The binder, a nanobody, covers a surface of strands, loops and neighbouring helices on a dihydrodipicolinate synthase family protein from Streptosporangiaceae. Much of this surface is nonpolar, with some polar and charged side chains among the rest.

Target sequence: MRQLAEVATIVAAAGATADWLYHLKGEMCALRVIKEGVISVPVMIPADPDRDPELFREALKRLEAVVERMSQ

Starting nanobody: EVKLVESGGGLVQPGGSLRLSCAASGFTSSPYYMGWYRQTPGKQRDLVADIWLDGSANYGDSVKGRFTISRDNTKNTVYLQMNSLKPEDTAVYYCAAMGGSGGAPAYWGQGTQVTVSS

In silico complex, binder last:
Amino acid sequence: MRQLAEVATIVAAAGATADWLYHLKGEMCALRVIKEGVISVPVMIPADPDRDPELFREALKRLEAVVERMSQ
Amino acid sequence: EVKLVESGGGLVQPGGSLRLSCAASGFTSSPYYMGWYRQTPGKQRDLVADIWLDGSANYGDSVKGRFTISRDNTKNTVYLQMNSLKPEDTAVYYCAAMGGSGGAPAYWGQGTQVTVSS
């Protein structure tokens, strides 16, 4: 649940919403960011941030970059 | 090195059809995600259609019923069949692809111009 809170914080701070895609098998989740009707490329988030914390941090950086582009 | 190559763009009359192709190379396995985005000057790239490895597809509201996305996993290629084209569909169309690894980047093609005009 920790990964959901961090993701939600980033998306909400940008005035966007997230659409979680639950059909990815294995260790990954995908989300799609939506802002003002514009839909982003998906962001691939590790399902378990404790298993590979560096990969999770990298995923959050990609989410921030996607959200930042949508706010410009 | 991952490389995406788009083709099939061009000039077409309203009501006409085009088929876009995007071939992906450099992935070690089939990309989990492939999609088409379009961009007009002064606007952000916006989703046209995308398709996942399991065949699940999504469409932007303005193209539903007119456009069809499909993929050939043996060639790592995604297609966009565009029917009933309108002047509003005029844009640069970009292919995007992603692997299934955590933190996987999105890779983009160079773009192909589609112009719908009389």

Numbering runs sequentially along each chain, without an antibody scheme. At the start, the binder's framework lies along target residues Val38 to Val41, while its CDR loops reach Leu24, Ala30, Pro42 and Met44. Every complex here is modelled, and every binding outcome is a prediction drawn from those models, not a measurement. Each mutant is compared with the parent, the best design so far.

## Mutant 1

Binder Tyr33, in CDR1, rests on target Pro42. Would you expect Tyr33 to Asn to loosen the binder's hold?

Prediction: Yes, it loosens. The model finds no reliable placement for the mutant. A small polar amide probably cannot replace an aromatic face against proline.

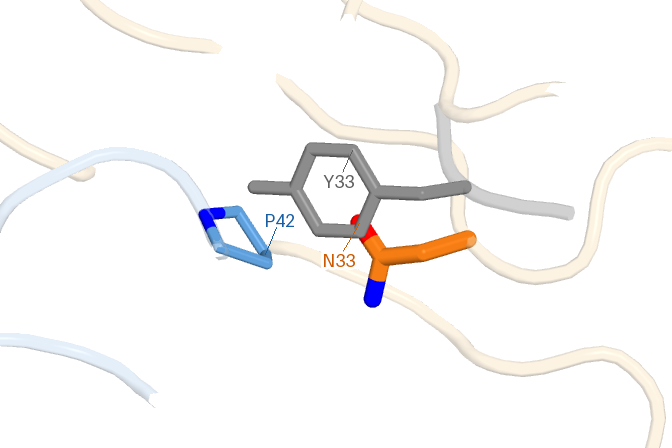
Tyr33 to Asn beside target Pro42, with the old side chain gray, the new one orange and the target blue. These views use one predicted model apiece and draw its polar contacts as dashes; only those that persist from model to model count as bonds in the text.

## Mutant 2

Binder Asp50, in CDR2, grazes target Arg32. Does Asp50 to Tyr improve binding, or is it a liability?

Prediction: It is a liability. No convincing complex forms, perhaps because the ring crowds the site and removes a negative charge near the arginine.

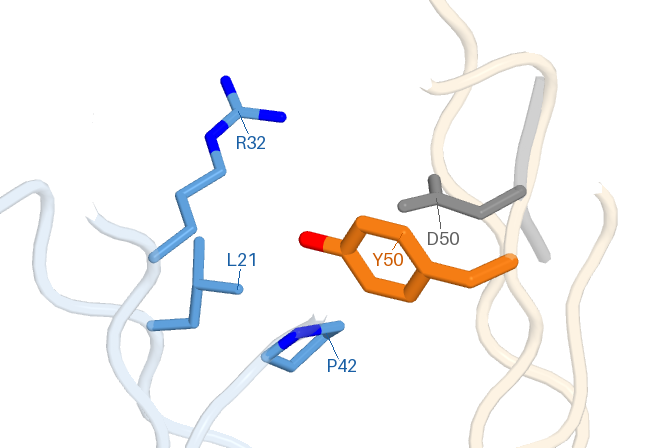
Asp50 to Tyr, with target Leu21, Arg32 and Pro42.

## Mutant 3

Binder Trp52, in CDR2, lies against target Leu24, Ala30, Pro42 and Met44. True or false: the Trp52 to Ala mutant binds less tightly than the parent.

Prediction: True, it binds less tightly. Its position on the target becomes uncertain. A methyl group likely leaves most of this nonpolar patch uncovered.

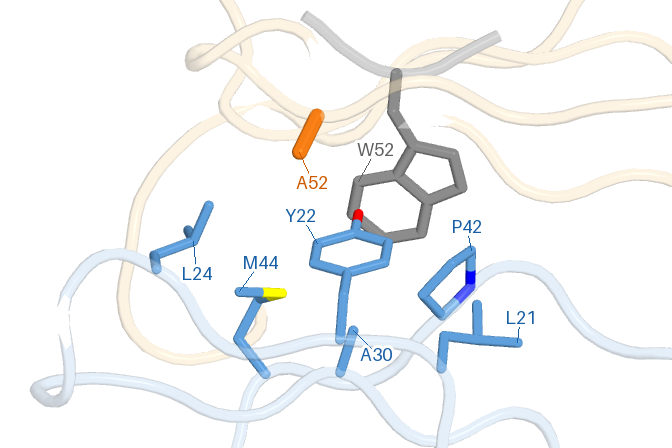
Trp52 to Ala, with target Leu24, Ala30, Pro42 and Met44.

## Mutant 4

Binder Gly102, in CDR3, only brushes target Met28, Met44, Pro46 and Leu55. Is binding enhanced by Gly102 to Ile?

Prediction: No, it is essentially unaltered, and the parent stays. Isoleucine packs against all four residues and target Ile45, but binder Gly103 loses its backbone hydrogen bond to target Met44. Gain and loss may cancel.

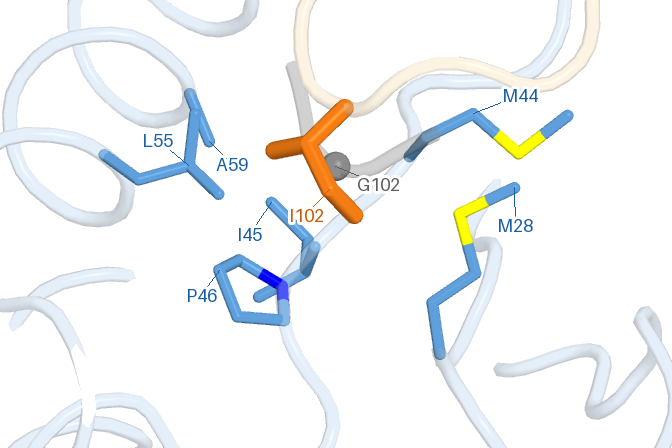
Gly102 to Ile, with target Met28, Met44, Ile45, Pro46 and Leu55.

## Mutant 5

Binder Met98, in CDR3, contacts target Pro42 and Met44. How does the Met98 to Glu mutant bind compared with the parent?

Prediction: It binds more weakly. No dependable binding mode emerges. Burying a carboxylate against nonpolar side chains is probably costly.

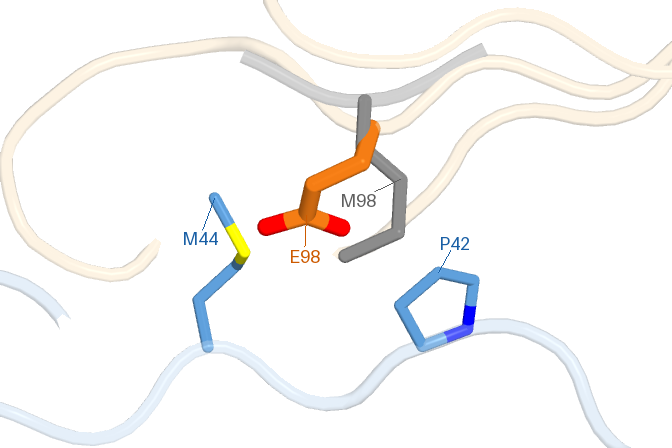
Met98 to Glu, laid onto the parent's pose, with target Pro42 and Met44.

## Mutant 6

Binder Pro105, in CDR3, just reaches target Arg62. Would you expect Pro105 to Trp to loosen the hold?

Prediction: Yes, it loosens, and the model cannot place the binder with confidence. So faint a contact explains little. Proline may shape the loop, or tryptophan may be too bulky.

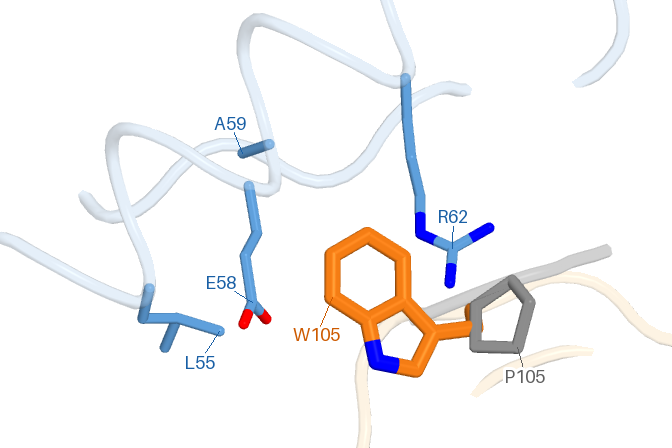
Pro105 to Trp, with target Leu55, Glu58, Ala59 and Arg62.

## Mutant 7

Binder Ala106, in CDR3, sits against target Val41. Does Ala106 to Leu help binding, or is it a liability?

Prediction: It is a liability. The bound arrangement is no longer well defined. Leucine is suitably nonpolar, so its branched shape may be what fits poorly.

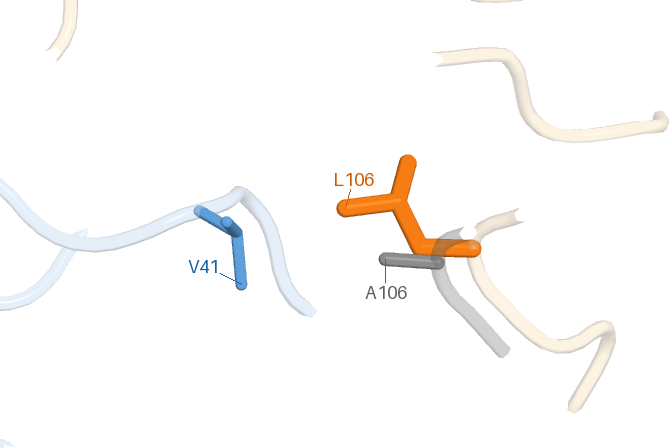
Ala106 to Leu, with target Val41.

## Mutant 8

The parent still has Tyr33 against target Pro42. True or false: the Tyr33 to Val mutant binds less tightly.

Prediction: True, it binds less tightly, with no trustworthy pose. Since both asparagine and valine fall short, the broad ring seems to matter more than nonpolar character alone.

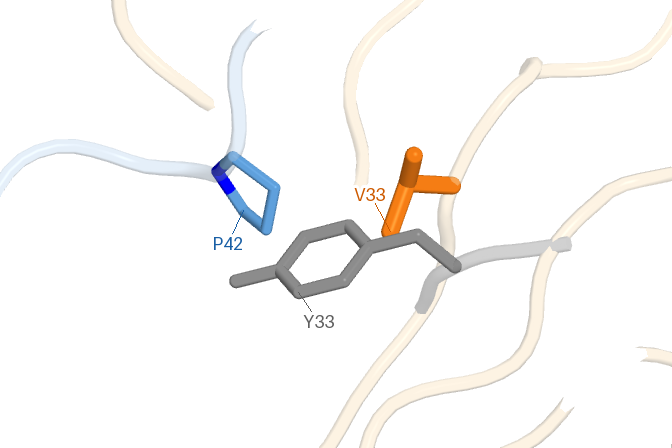
Tyr33 to Val, with target Pro42.

## Mutant 9

Binder Gly102 still makes only glancing contact with target Met28, Met44, Pro46 and Leu55. Is binding enhanced by Gly102 to Arg?

Prediction: Yes, it is enhanced, and this mutant becomes the parent. Arginine lies against target Met28 and forms a salt bridge with Asp52. Binder Gly103 loses its hydrogen bond to target Met44, and binder Ala106 eases off Val41. Isoleucine gives up the same hydrogen bond without a net gain, which suggests that the charge pair makes the difference.

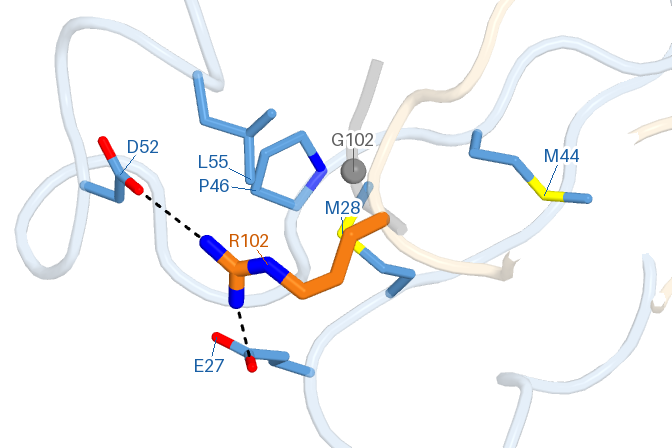
Gly102 to Arg, with target Met28, Met44, Asp52 and Leu55.

## Mutant 10

In this parent, Trp52 covers target Leu21, Leu24, Ala30, Pro42 and Met44. How does the Trp52 to Phe mutant compare?

Prediction: It binds more weakly than the parent. Phenylalanine packs only against target Tyr22 and Ala30. A single ring apparently cannot span the patch that the indole covers.

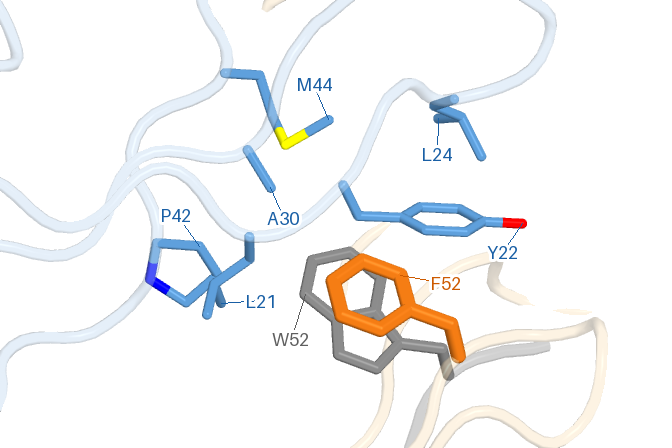
Trp52 to Phe, with target Leu21, Tyr22, Leu24, Ala30, Pro42 and Met44.

## Mutant 11

Binder Ala106 now only skims target Val41. Would you expect Ala106 to Tyr to loosen the hold?

Prediction: No, it tightens it, and the edit is carried forward. Tyrosine packs against target Val41 and Pro42 and hydrogen bonds to the Pro42 backbone, although binder Asp50 loses a salt bridge with target Arg32. A flat ring with a polar tip plausibly suits this spot as leucine does not.

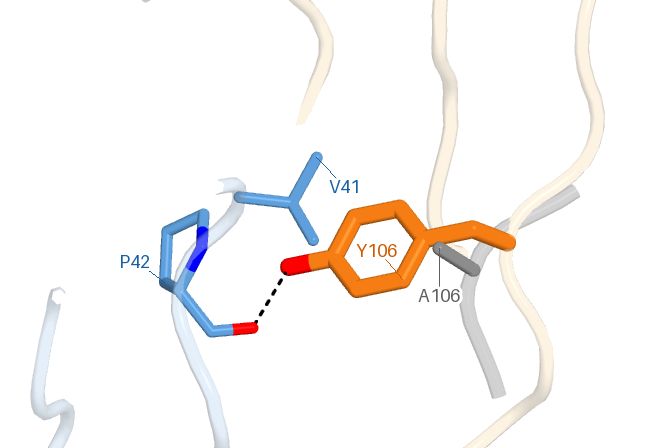
Ala106 to Tyr, with target Val41 and Pro42.

## Mutant 12

Binder Met98 now leans on target Met44. Does Met98 to Arg improve binding, or is it a liability?

Prediction: It is a liability. Arginine keeps the Met44 contact and binder Arg102 gains one with target Leu55, but binder Trp52 loses its packing against target His23 and Met44. With glutamate also unfavorable, a charge here probably disturbs the nonpolar cluster.

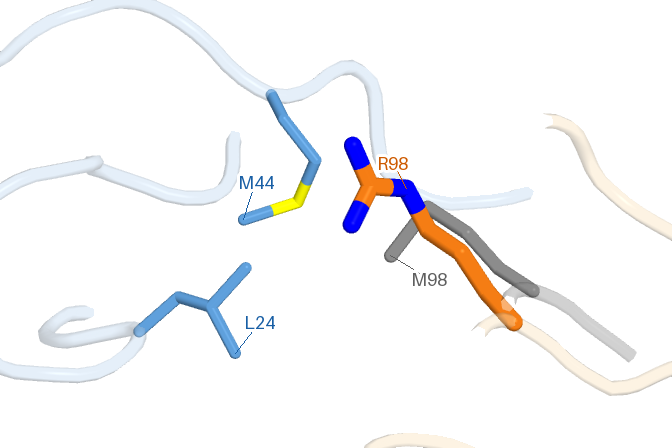
Met98 to Arg, with target Leu24 and Met44.

## Mutant 13

Binder Asp54, in CDR2, lightly touches target His23. True or false: the Asp54 to Ser mutant binds less tightly than the parent.

Prediction: False; binding is roughly equal, and the parent stays. Serine makes no lasting target contact, so this position seems to contribute little.

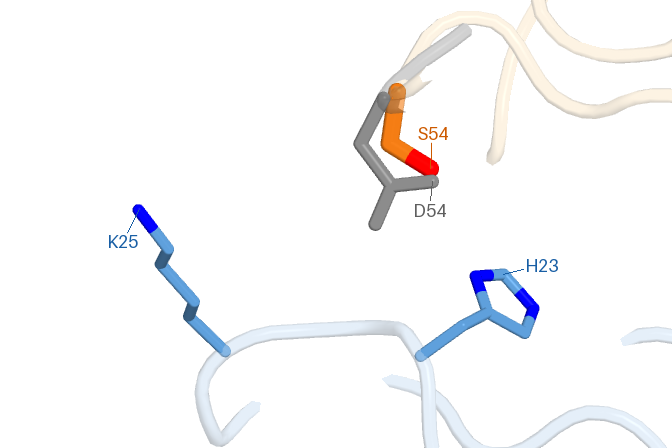
Asp54 to Ser, with target His23 and Lys25.

## Mutant 14

Binder Trp52 now nestles against target His23, Ala30, Pro42 and Met44. Is binding enhanced by Trp52 to His?

Prediction: No, it is greatly diminished. The model settles on no clear complex. Histidine's ring is likely too small and too polar for this patch.

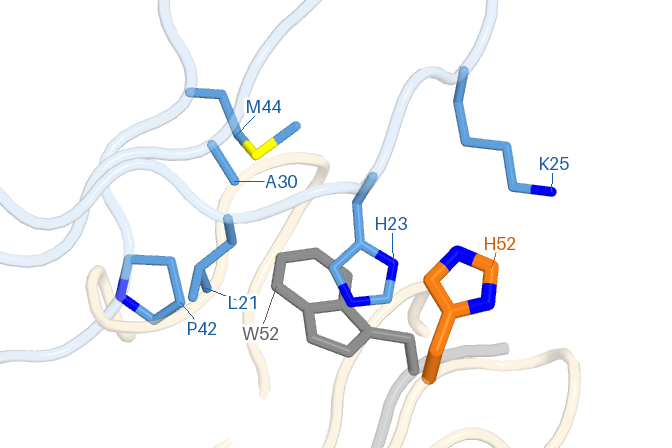
Trp52 to His, laid onto the parent's pose, with target His23, Ala30, Pro42 and Met44.

## Mutant 15

Binder Tyr32, in CDR1, rests against target Lys25. How does the Tyr32 to Leu mutant compare with the parent?

Prediction: It binds about as well, and the edit is not kept. Leucine just grazes target Leu24, while binder Ser101 gains contacts with target Met28 and Met44. Either the ring matters little or those contacts compensate.

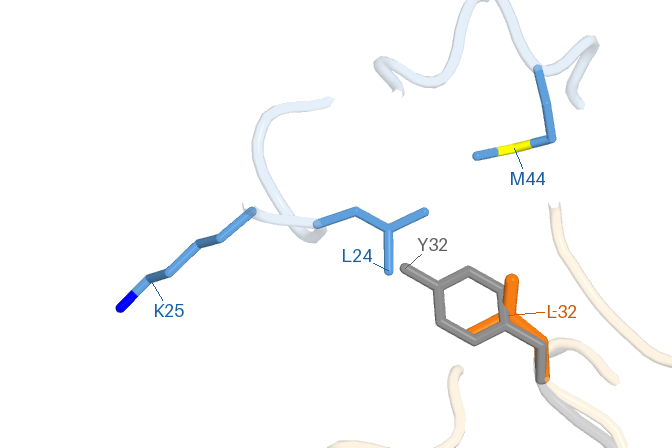
Tyr32 to Leu, with target Leu24, Lys25 and Met44.

## Mutant 16

Binder Trp52 still meets target His23, Ala30, Pro42 and Met44. Would you expect Trp52 to Asn to loosen the hold?

Prediction: Yes, it loosens sharply, leaving no credible bound arrangement. Asparagine can donate a hydrogen bond, as the indole can, but presumably lacks the surface needed here.

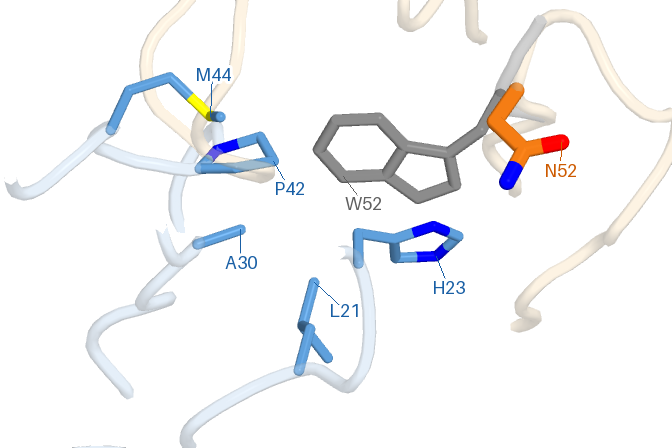
Trp52 to Asn, laid onto the parent's pose, with target His23, Ala30, Pro42 and Met44.

## Mutant 17

Binder Tyr106 lies on target Val41 and Pro42 and hydrogen bonds to the latter's backbone. Does Tyr106 to Leu improve binding, or is it a liability?

Prediction: It is a severe liability, and the binder's placement becomes unreliable. Leucine offers neither ring nor hydroxyl. It also fares worse than alanine in an earlier parent, so poor shape may add to the loss.

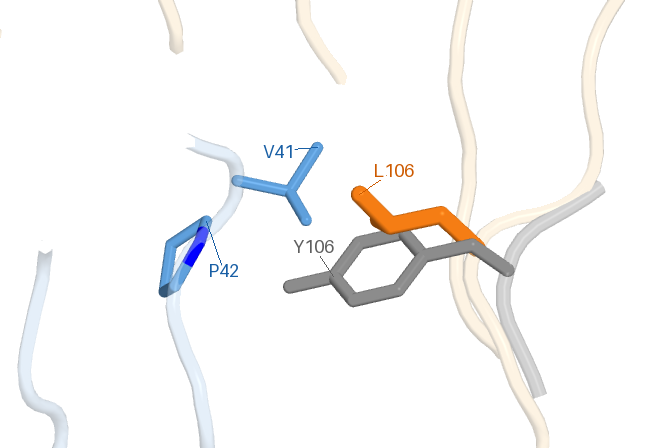
Tyr106 to Leu, laid onto the parent's pose, with target Val41 and Pro42.

## Mutant 18

Binder Ala104, in CDR3, has no persistent contact with the target. True or false: the Ala104 to Gly mutant binds less tightly than the parent.

Prediction: False; it binds more tightly, and the edit is kept. Glycine only brushes target Arg62, but binder Arg102 gains packing against target Leu55. The benefit is probably indirect, with a freer backbone letting the loop settle.

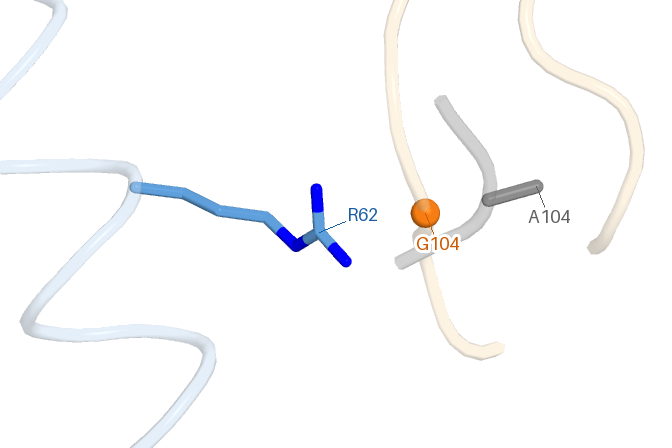
Ala104 to Gly, with target Arg62.

## What the target wants

The best design combines Gly102 to Arg, Ala104 to Gly and Ala106 to Tyr. It is predicted to bind far better than the start, with a confidently modelled interface.

Final nanobody: EVKLVESGGGLVQPGGSLRLSCAASGFTSSPYYMGWYRQTPGKQRDLVADIWLDGSANYGDSVKGRFTISRDNTKNTVYLQMNSLKPEDTAVYYCAAMGGSRGGPYYWGQGTQVTVSS

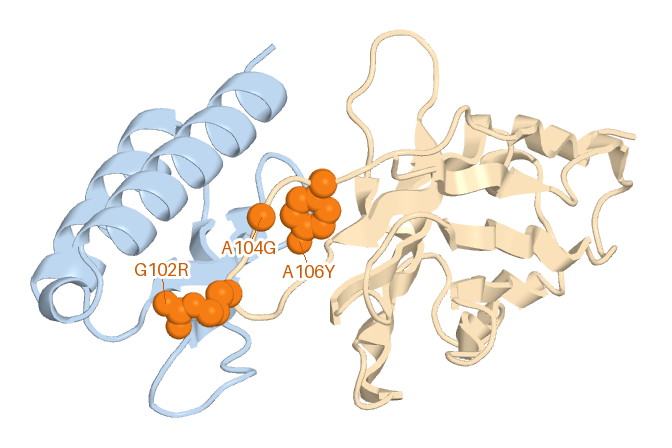
The final complex, with the target pale blue, the binder pale orange and the side chains that differ from the start as orange spheres.

The predictions favor a binder that surrounds target Val41, Pro42 and Met44 with aromatic and nonpolar side chains: a ring at Tyr33, the full indole of Trp52, an uncharged Met98, and Tyr106 with its hydrogen bond to the target backbone. In CDR3 they also favor Arg102 reaching target Asp52, and a flexible Gly104. Framework residues Tyr37, Gln44, Asp46, Leu47 and Trp108 add packing and hydrogen bonds to the target backbone, though no mutant tests them.

Binder positions 32 and 54 each tolerate the one substitution tried. The predictions argue against shrinking Trp52, removing the ring at 33, placing a charge at 98, using leucine at 106, or introducing bulky aromatics at 50 and 105.